Side-chain choices in a minibinder for a DUF2007 domain

The surface covered by this binder was mostly helical, formed by one stretch near the start of the target chain and another near its end, with a few loop residues alongside. It mixed exposed hydrophobic side chains with acidic ones, and several glycines left its backbone open to approach. The target was a DUF2007 domain-containing protein from Eubacteriales, possibly a single domain of the full protein.

Target sequence: MERKVVKIYSAESSIQAEMILDTLGGNQIPAYKKDVGSSGIMNVYGTNSLGGEEIYVAEEDAEQALEVLGGMGL

The binder was an 85-residue miniprotein that faced the target with two helices.

Starting binder sequence: SPEERRLRAEIAKVRKGLKQYRLYNANARKLKAETEAAYVAHGRGDSPEARDDARKIQRYHNLIVTTARLIRKYERILADLLAQQ

Every structure and binding effect described here was computed, and none was measured. Each round made one substitution in the current lead, meaning the best design up to that point, which at first was the starting binder.

With L31P in place, the binder was predicted to underperform the current lead in round 1. Binder L31, in the first helix, had rested against target G71, and the proline variant could not be placed reliably on the target. Proline lacks the backbone NH that a helix uses for hydrogen bonding, so it may have distorted the helix as well as removing the leucine contact. L31 was kept.

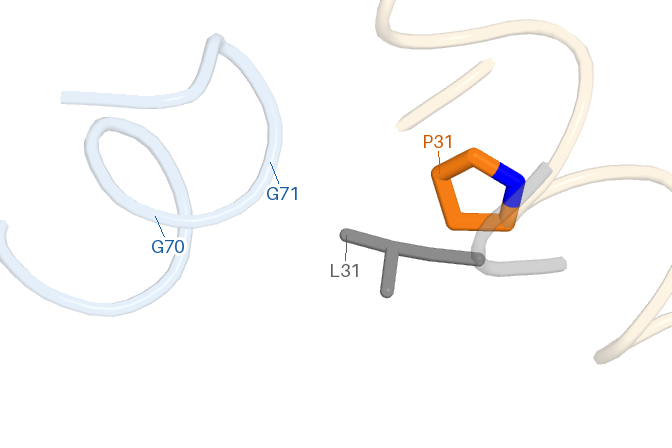
Binder L31P beside target G70 and G71, with the old side chain in gray, the new one in orange and target residues in blue. These views use one predicted model apiece and draw its polar contacts as dashes; the text goes by what most predictions agree on, which may be fewer bonds.

Round 2, T66N, probably made a worse binder. In the second helix, binder T66 had lain against target T23 and G26, hydrogen bonding to the G26 backbone and to target N27. No dependable complex emerged with asparagine. It too can form hydrogen bonds, but its longer amide may have fitted poorly where a compact hydroxyl had sat. Threonine stayed.

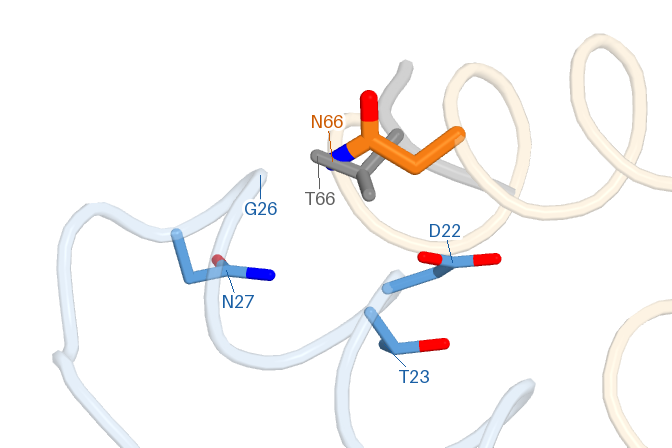
Binder T66N with target D22, T23, G26 and N27.

If tested, K13Y from round 3 was expected to come out about level with the current lead. Binder K13, in the first helix, had only grazed target I15. The tyrosine lay against target Q16 and L74, with the binder sitting differently on the target. New contacts in a different arrangement did not amount to a predicted gain, and the substitution was not carried forward.

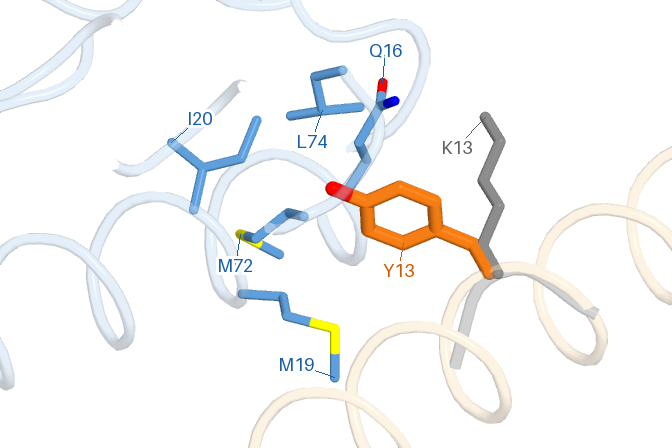
Binder K13Y with target Q16, M19, I20, M72 and L74, the old binder overlaid on the new pose.

Introducing R55H in round 4 decreased the predicted affinity. Binder R55, in the second helix, had formed a salt bridge with target E67, and the variant's placement was uncertain. Histidine is shorter than arginine and mostly uncharged at neutral pH, so it was probably a poor partner for that glutamate. The lead retained R55.

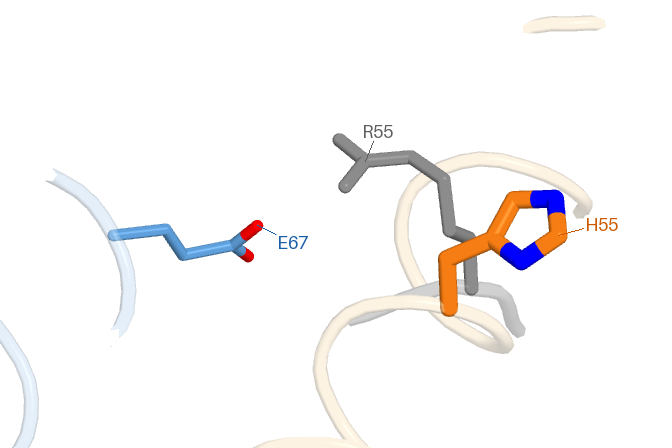
Binder R55H beside target E67.

With Q20K in round 5, the modelled binder fell short of the current lead. Binder Q20, in the first helix, had made only glancing contact with target Q16 and M19, yet the lysine variant had no well-defined position on the target. Such light contacts did not explain the loss. Glutamine remained.

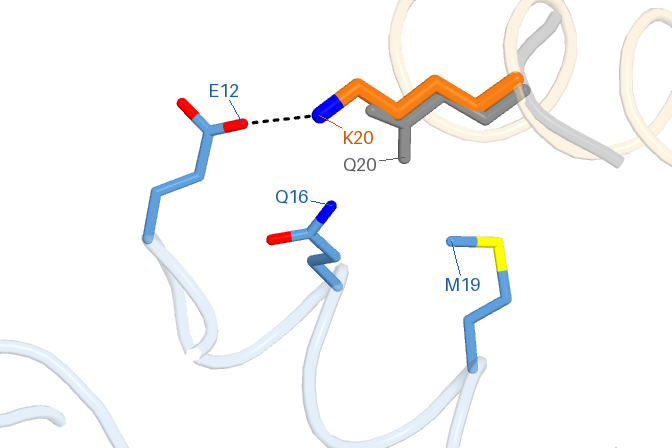
Binder Q20K with target E12, Q16 and M19.

Round 6 brought R59Y, probably a worse binder. Binder R59, a turn along from R55, had lain against target Q64 and E67 and formed a salt bridge with the latter. The tyrosine variant gave no trustworthy arrangement to inspect. One possibility was that a rigid ring could not follow the surface as a flexible chain could. The substitution was dropped.

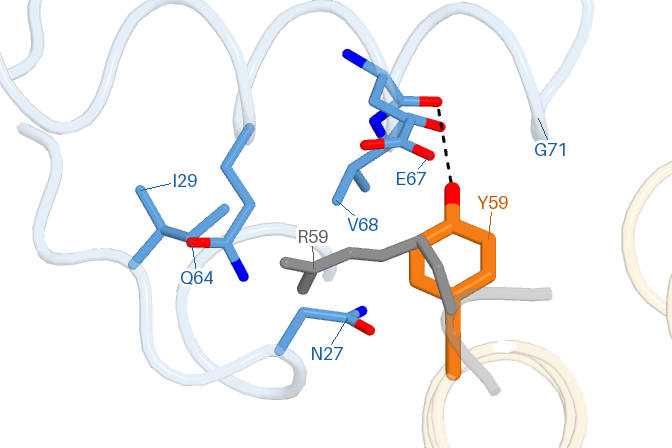
Binder R59Y with target N27, I29, Q64, E67, V68 and G71.

Round 7 made L63I, which was predicted to come out far ahead of the current lead if tested. Binder L63, in the second helix, had contacted target G71 and M72. Isoleucine sat against target T23, V68 and G71, spanning both helical stretches of the site. The two side chains are the same size, but isoleucine branches closer to the backbone, so shape was the likely difference.

The effects reached the binder's first helix, where Y21 gained packing and a backbone hydrogen bond with target I15, and Y24 gained a hydrogen bond to target Q16. Binder R59 lost its packing against target Q64, and binder T66 lost its packing against target G26 and its hydrogen bond to target N27. The interface as a whole seemed to have settled into a better fit, and the L63I variant became the current lead.

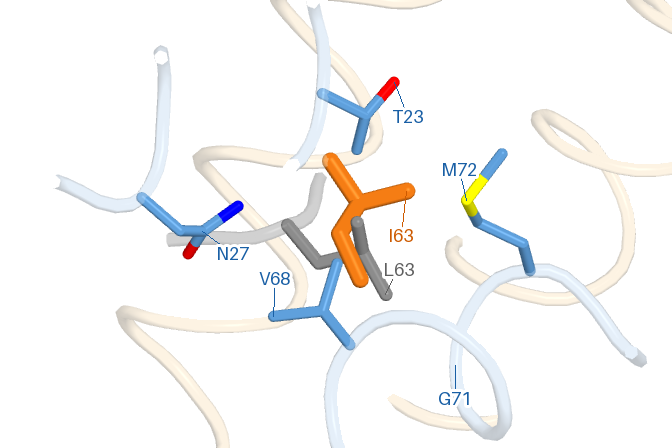
Binder L63I with target T23, N27, V68, G71 and M72.

Introducing N27Q into the binder in round 8 sharply decreased its computed affinity. Binder N27, in the first helix, had hydrogen bonded to the backbone of target G70 and G71 while lying against M72 and G73. Glutamine kept the packing but lost both hydrogen bonds, and the salt bridge from binder R69 to target D22 also disappeared. Backbone groups have little freedom to adjust, so one extra methylene probably put the amide out of register. Asparagine was kept.

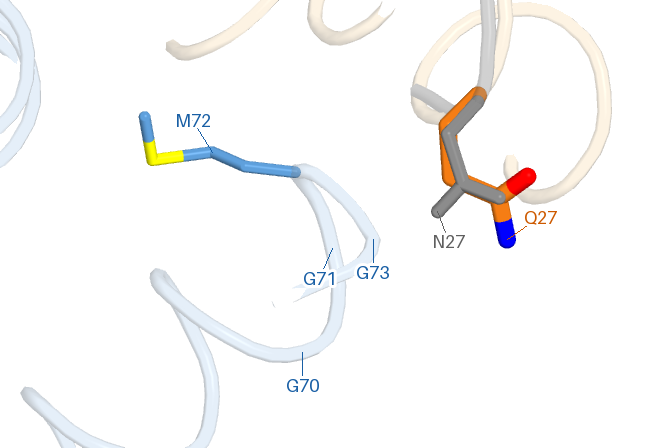
Binder N27Q with target G70, G71, M72 and G73.

With N27Y at the same binder position, round 9 was predicted to underperform the current lead by a wide margin. No reliable binding arrangement was found. Tyrosine is much larger than asparagine and lacks its amide, so it presumably could not reproduce the bonds to the target's glycines either. Both replacements suggested a need for a short polar group, and binder N27 stayed.

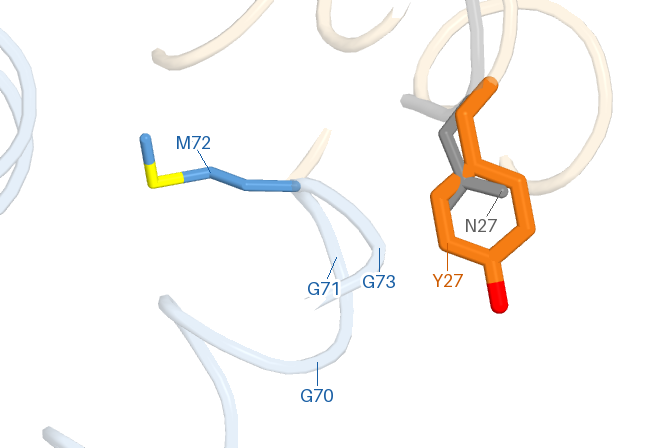
Binder N27Y, overlaid on the earlier design's pose, with target G70, G71, M72 and G73.

Round 10, A28N, probably gave a much worse binder. Binder A28, in the first helix, had come close enough to target G71 for a hydrogen bond between their backbones. Asparagine held no consistent contact, and the binder shifted. Binder Y21 traded its contacts with target I15 for a bond to the M19 backbone, and binder Y24 lost its bond to target Q16. New contacts from binder K13 and V14 to target S13 and I15 did not compensate. The close approach may have required a small side chain, and alanine remained.

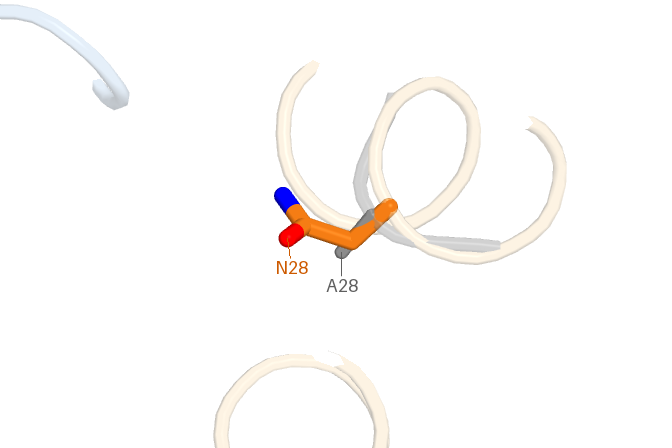
Binder A28N, the old binder overlaid on the new pose, with no target residue near enough to draw.

If tested, I63A from round 11 was expected to fall far behind the current lead. Where binder I63 had touched target T23, V68 and G71, alanine merely brushed target N27. The binder again shifted, losing the same Y21 and Y24 interactions while its E10, K13 and V14 gained contacts around target S13 and I15. A methyl group was probably too small to fill this space. Taken with leucine, this suggested that both volume and shape mattered, and I63 was retained.

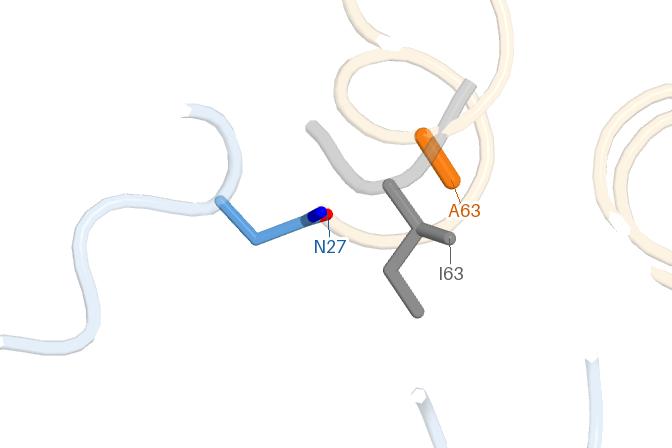
Binder I63A beside target N27, the old binder overlaid on the new pose.

Introducing G17Y in round 12 lowered the predicted affinity. Binder G17, in the first helix, had scarcely reached target I15. Tyrosine lay against target I15 and E18 and hydrogen bonded to E18, and other contacts appeared, including a bond from binder Y21 to target D22. However, Y21 lost its hold on target I15, and binder Y24 its bond to target Q16. The added ring may have displaced better interactions than it supplied. Glycine stayed.

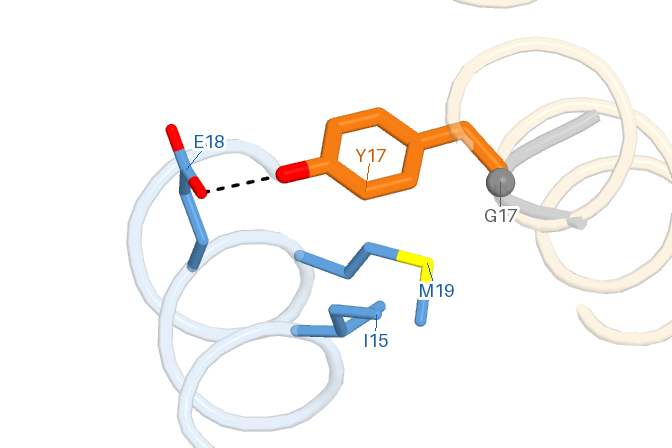
Binder G17Y with target I15, E18 and M19, the old binder overlaid on the new pose.

With R59M in place, the binder outperformed the current lead in the predictions for round 13. In that lead, binder R59 had hydrogen bonded to target N27 and Q64, lain against target N27 and V68, and paired with target E67. Methionine gave up the polar interactions and settled against target E67 and V68. Meanwhile binder N62 gained hydrogen bonds to the target's G26 backbone and N27, and also packed against the latter.

Methionine is flexible like arginine and unlike the earlier tyrosine, and its nonpolar chain suits a neighboring valine. It may also have freed target N27 for binder N62, though the two effects could not be separated. The variant, carrying L63I and R59M, became the current lead.

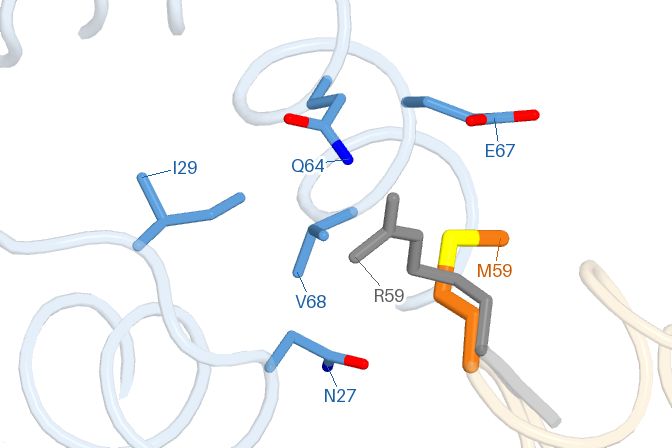
Binder R59M with target N27, I29, Q64, E67 and V68.

Round 14, K13L, was probably a neutral change. Leucine only skimmed target I15, as the binder's lysine had, so the more hydrophobic side chain apparently had little to bury itself against. The lead was unchanged.

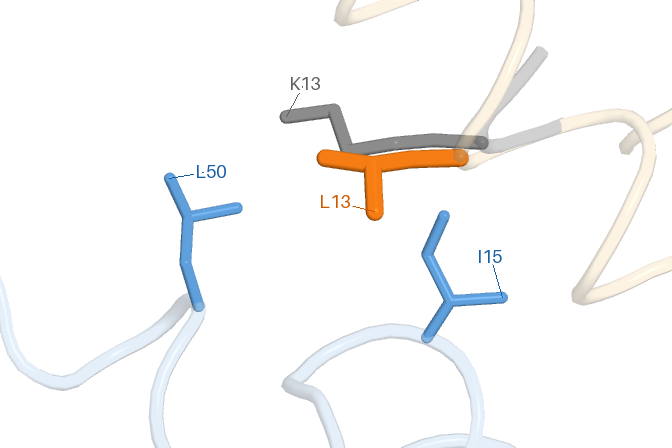
Binder K13L with target I15 and L50.

In a test, K13S from round 15 was likewise expected to finish about level with the current lead. Serine kept the same marginal contact with target I15. Aromatic, aliphatic and small polar replacements had all made little difference, suggesting that binder position 13 lay at the rim of the interface. K13 stayed.

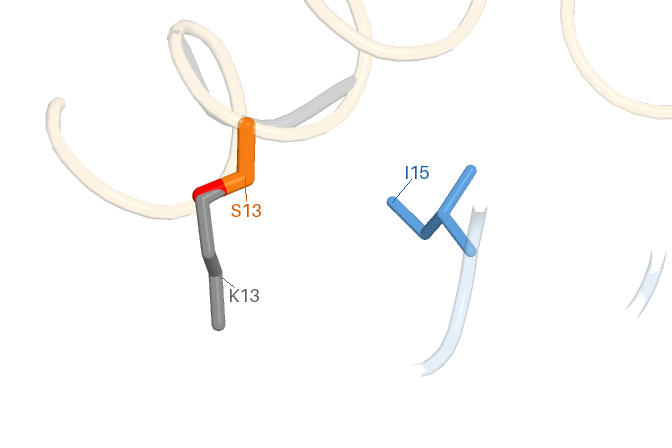
Binder K13S beside target I15.

Introducing Y24L in round 16 greatly decreased the modelled affinity. Binder Y24, in the first helix, had covered target M19, M72 and L74 and hydrogen bonded to Q16. Leucine touched the same hydrophobic residues but could not make that bond. Also lost were the bond from binder Q20 to target E12, the packing of binder N27 against target G73, and the backbone bond from binder A28 to target G71. The broad ring and its hydroxyl probably helped seat this whole stretch of helix, and tyrosine was kept.

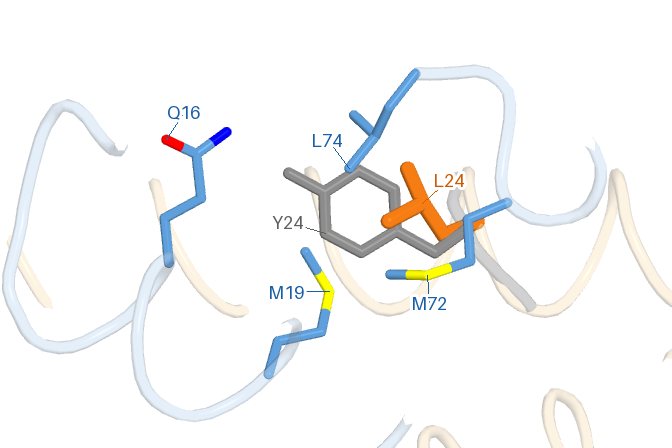
Binder Y24L with target Q16, M19, M72 and L74.

With K16N in round 17, the binder was predicted to roughly match the current lead. Binder K16, in the first helix, had been only faintly in contact with target E12, and asparagine made no lasting contact. The nearby opposite charges had apparently contributed little. The substitution was not adopted.

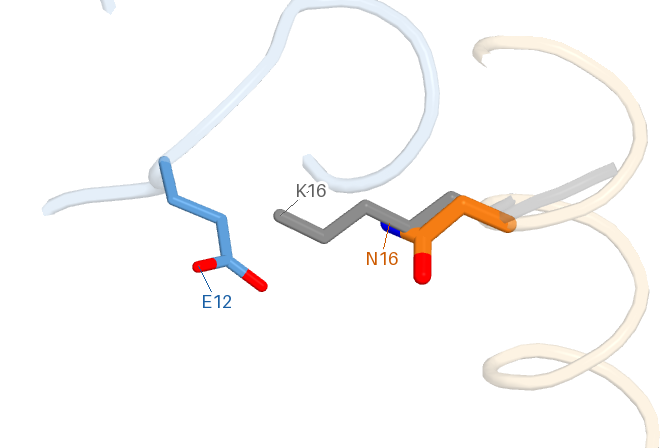
Binder K16N beside target E12.

Round 18 made T66S, probably another neutral change. In this lead, binder T66 had rested on target D22 and T23, and serine kept only the T23 contact. Threonine's methyl group thus seemed dispensable. Together with the asparagine result, obtained in the starting binder, this suggested a position suited to compact side chains. T66 remained.

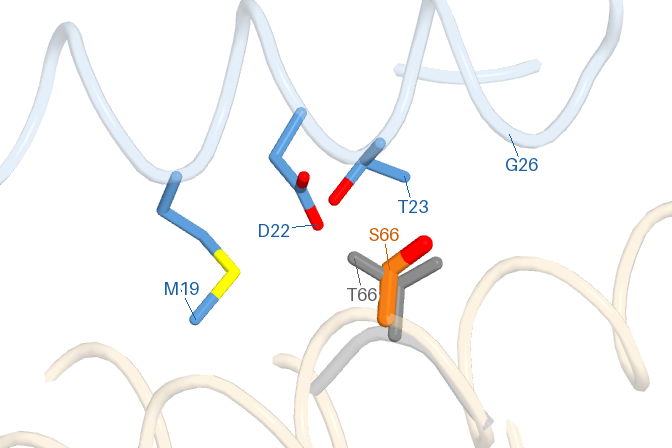
Binder T66S with target M19, D22, T23 and G26.

If tested, G17W from round 19 was expected to come out behind the current lead. Tryptophan lay against target I15, which the binder's glycine had hardly reached. Elsewhere, binder Q20 lost its hydrogen bond to target E12, and target E18 lost both its packing with binder L70 and its salt bridge with binder K73. As with tyrosine, a large ring seemed to gain local contact at the expense of the surrounding interface. G17 was kept.

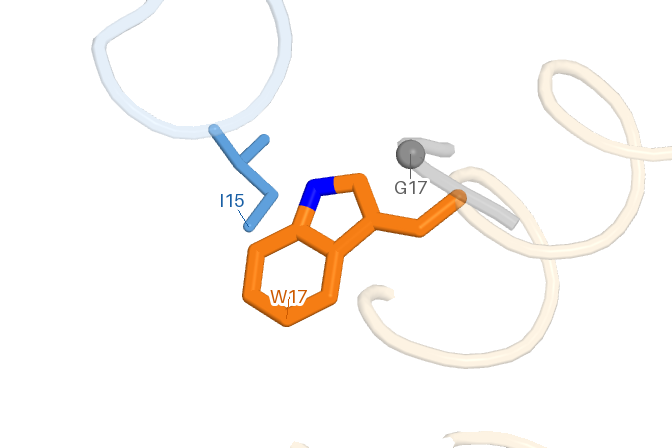
Binder G17W beside target I15.

The best design overall was the lead from round 13, which combined L63I and R59M. It ranked far above the starting binder, and its interface was predicted with confidence.

Final binder sequence: SPEERRLRAEIAKVRKGLKQYRLYNANARKLKAETEAAYVAHGRGDSPEARDDARKIQMYHNIIVTTARLIRKYERILADLLAQQ

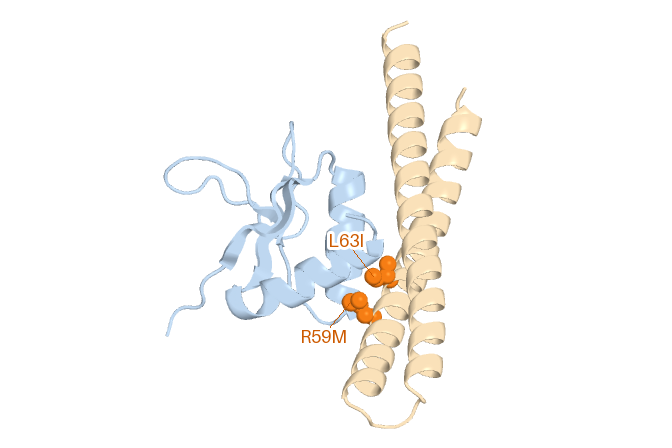
The whole final complex, with the target in pale blue, the binder in pale orange and the substituted binder side chains I63 and M59 as orange spheres.

On the binder's first helix, the predictions favored tyrosine at position 24, covering target M19, M72 and L74 while bonding to Q16, with binder Y21 alongside on target I15 and M19. The exposed backbone around target G70 and G71 was best met by asparagine at binder position 27, a small alanine at 28 and leucine rather than proline at 31. Glutamine was preferred to lysine at 20.

On the second helix, they favored isoleucine at 63 to span target T23 and V68, a flexible nonpolar methionine at 59, and a compact threonine or serine at 66. Binder R55, R69 and K73 paired with target E67, D22 and E18 respectively, although only R55 was varied. Binder positions 13 and 16 tolerated the changes tried. The predictions argued against large rings at binder positions 17, 27 and 59, a longer amide at 27, smaller side chains at 24 and 63, and giving up the charge at 55.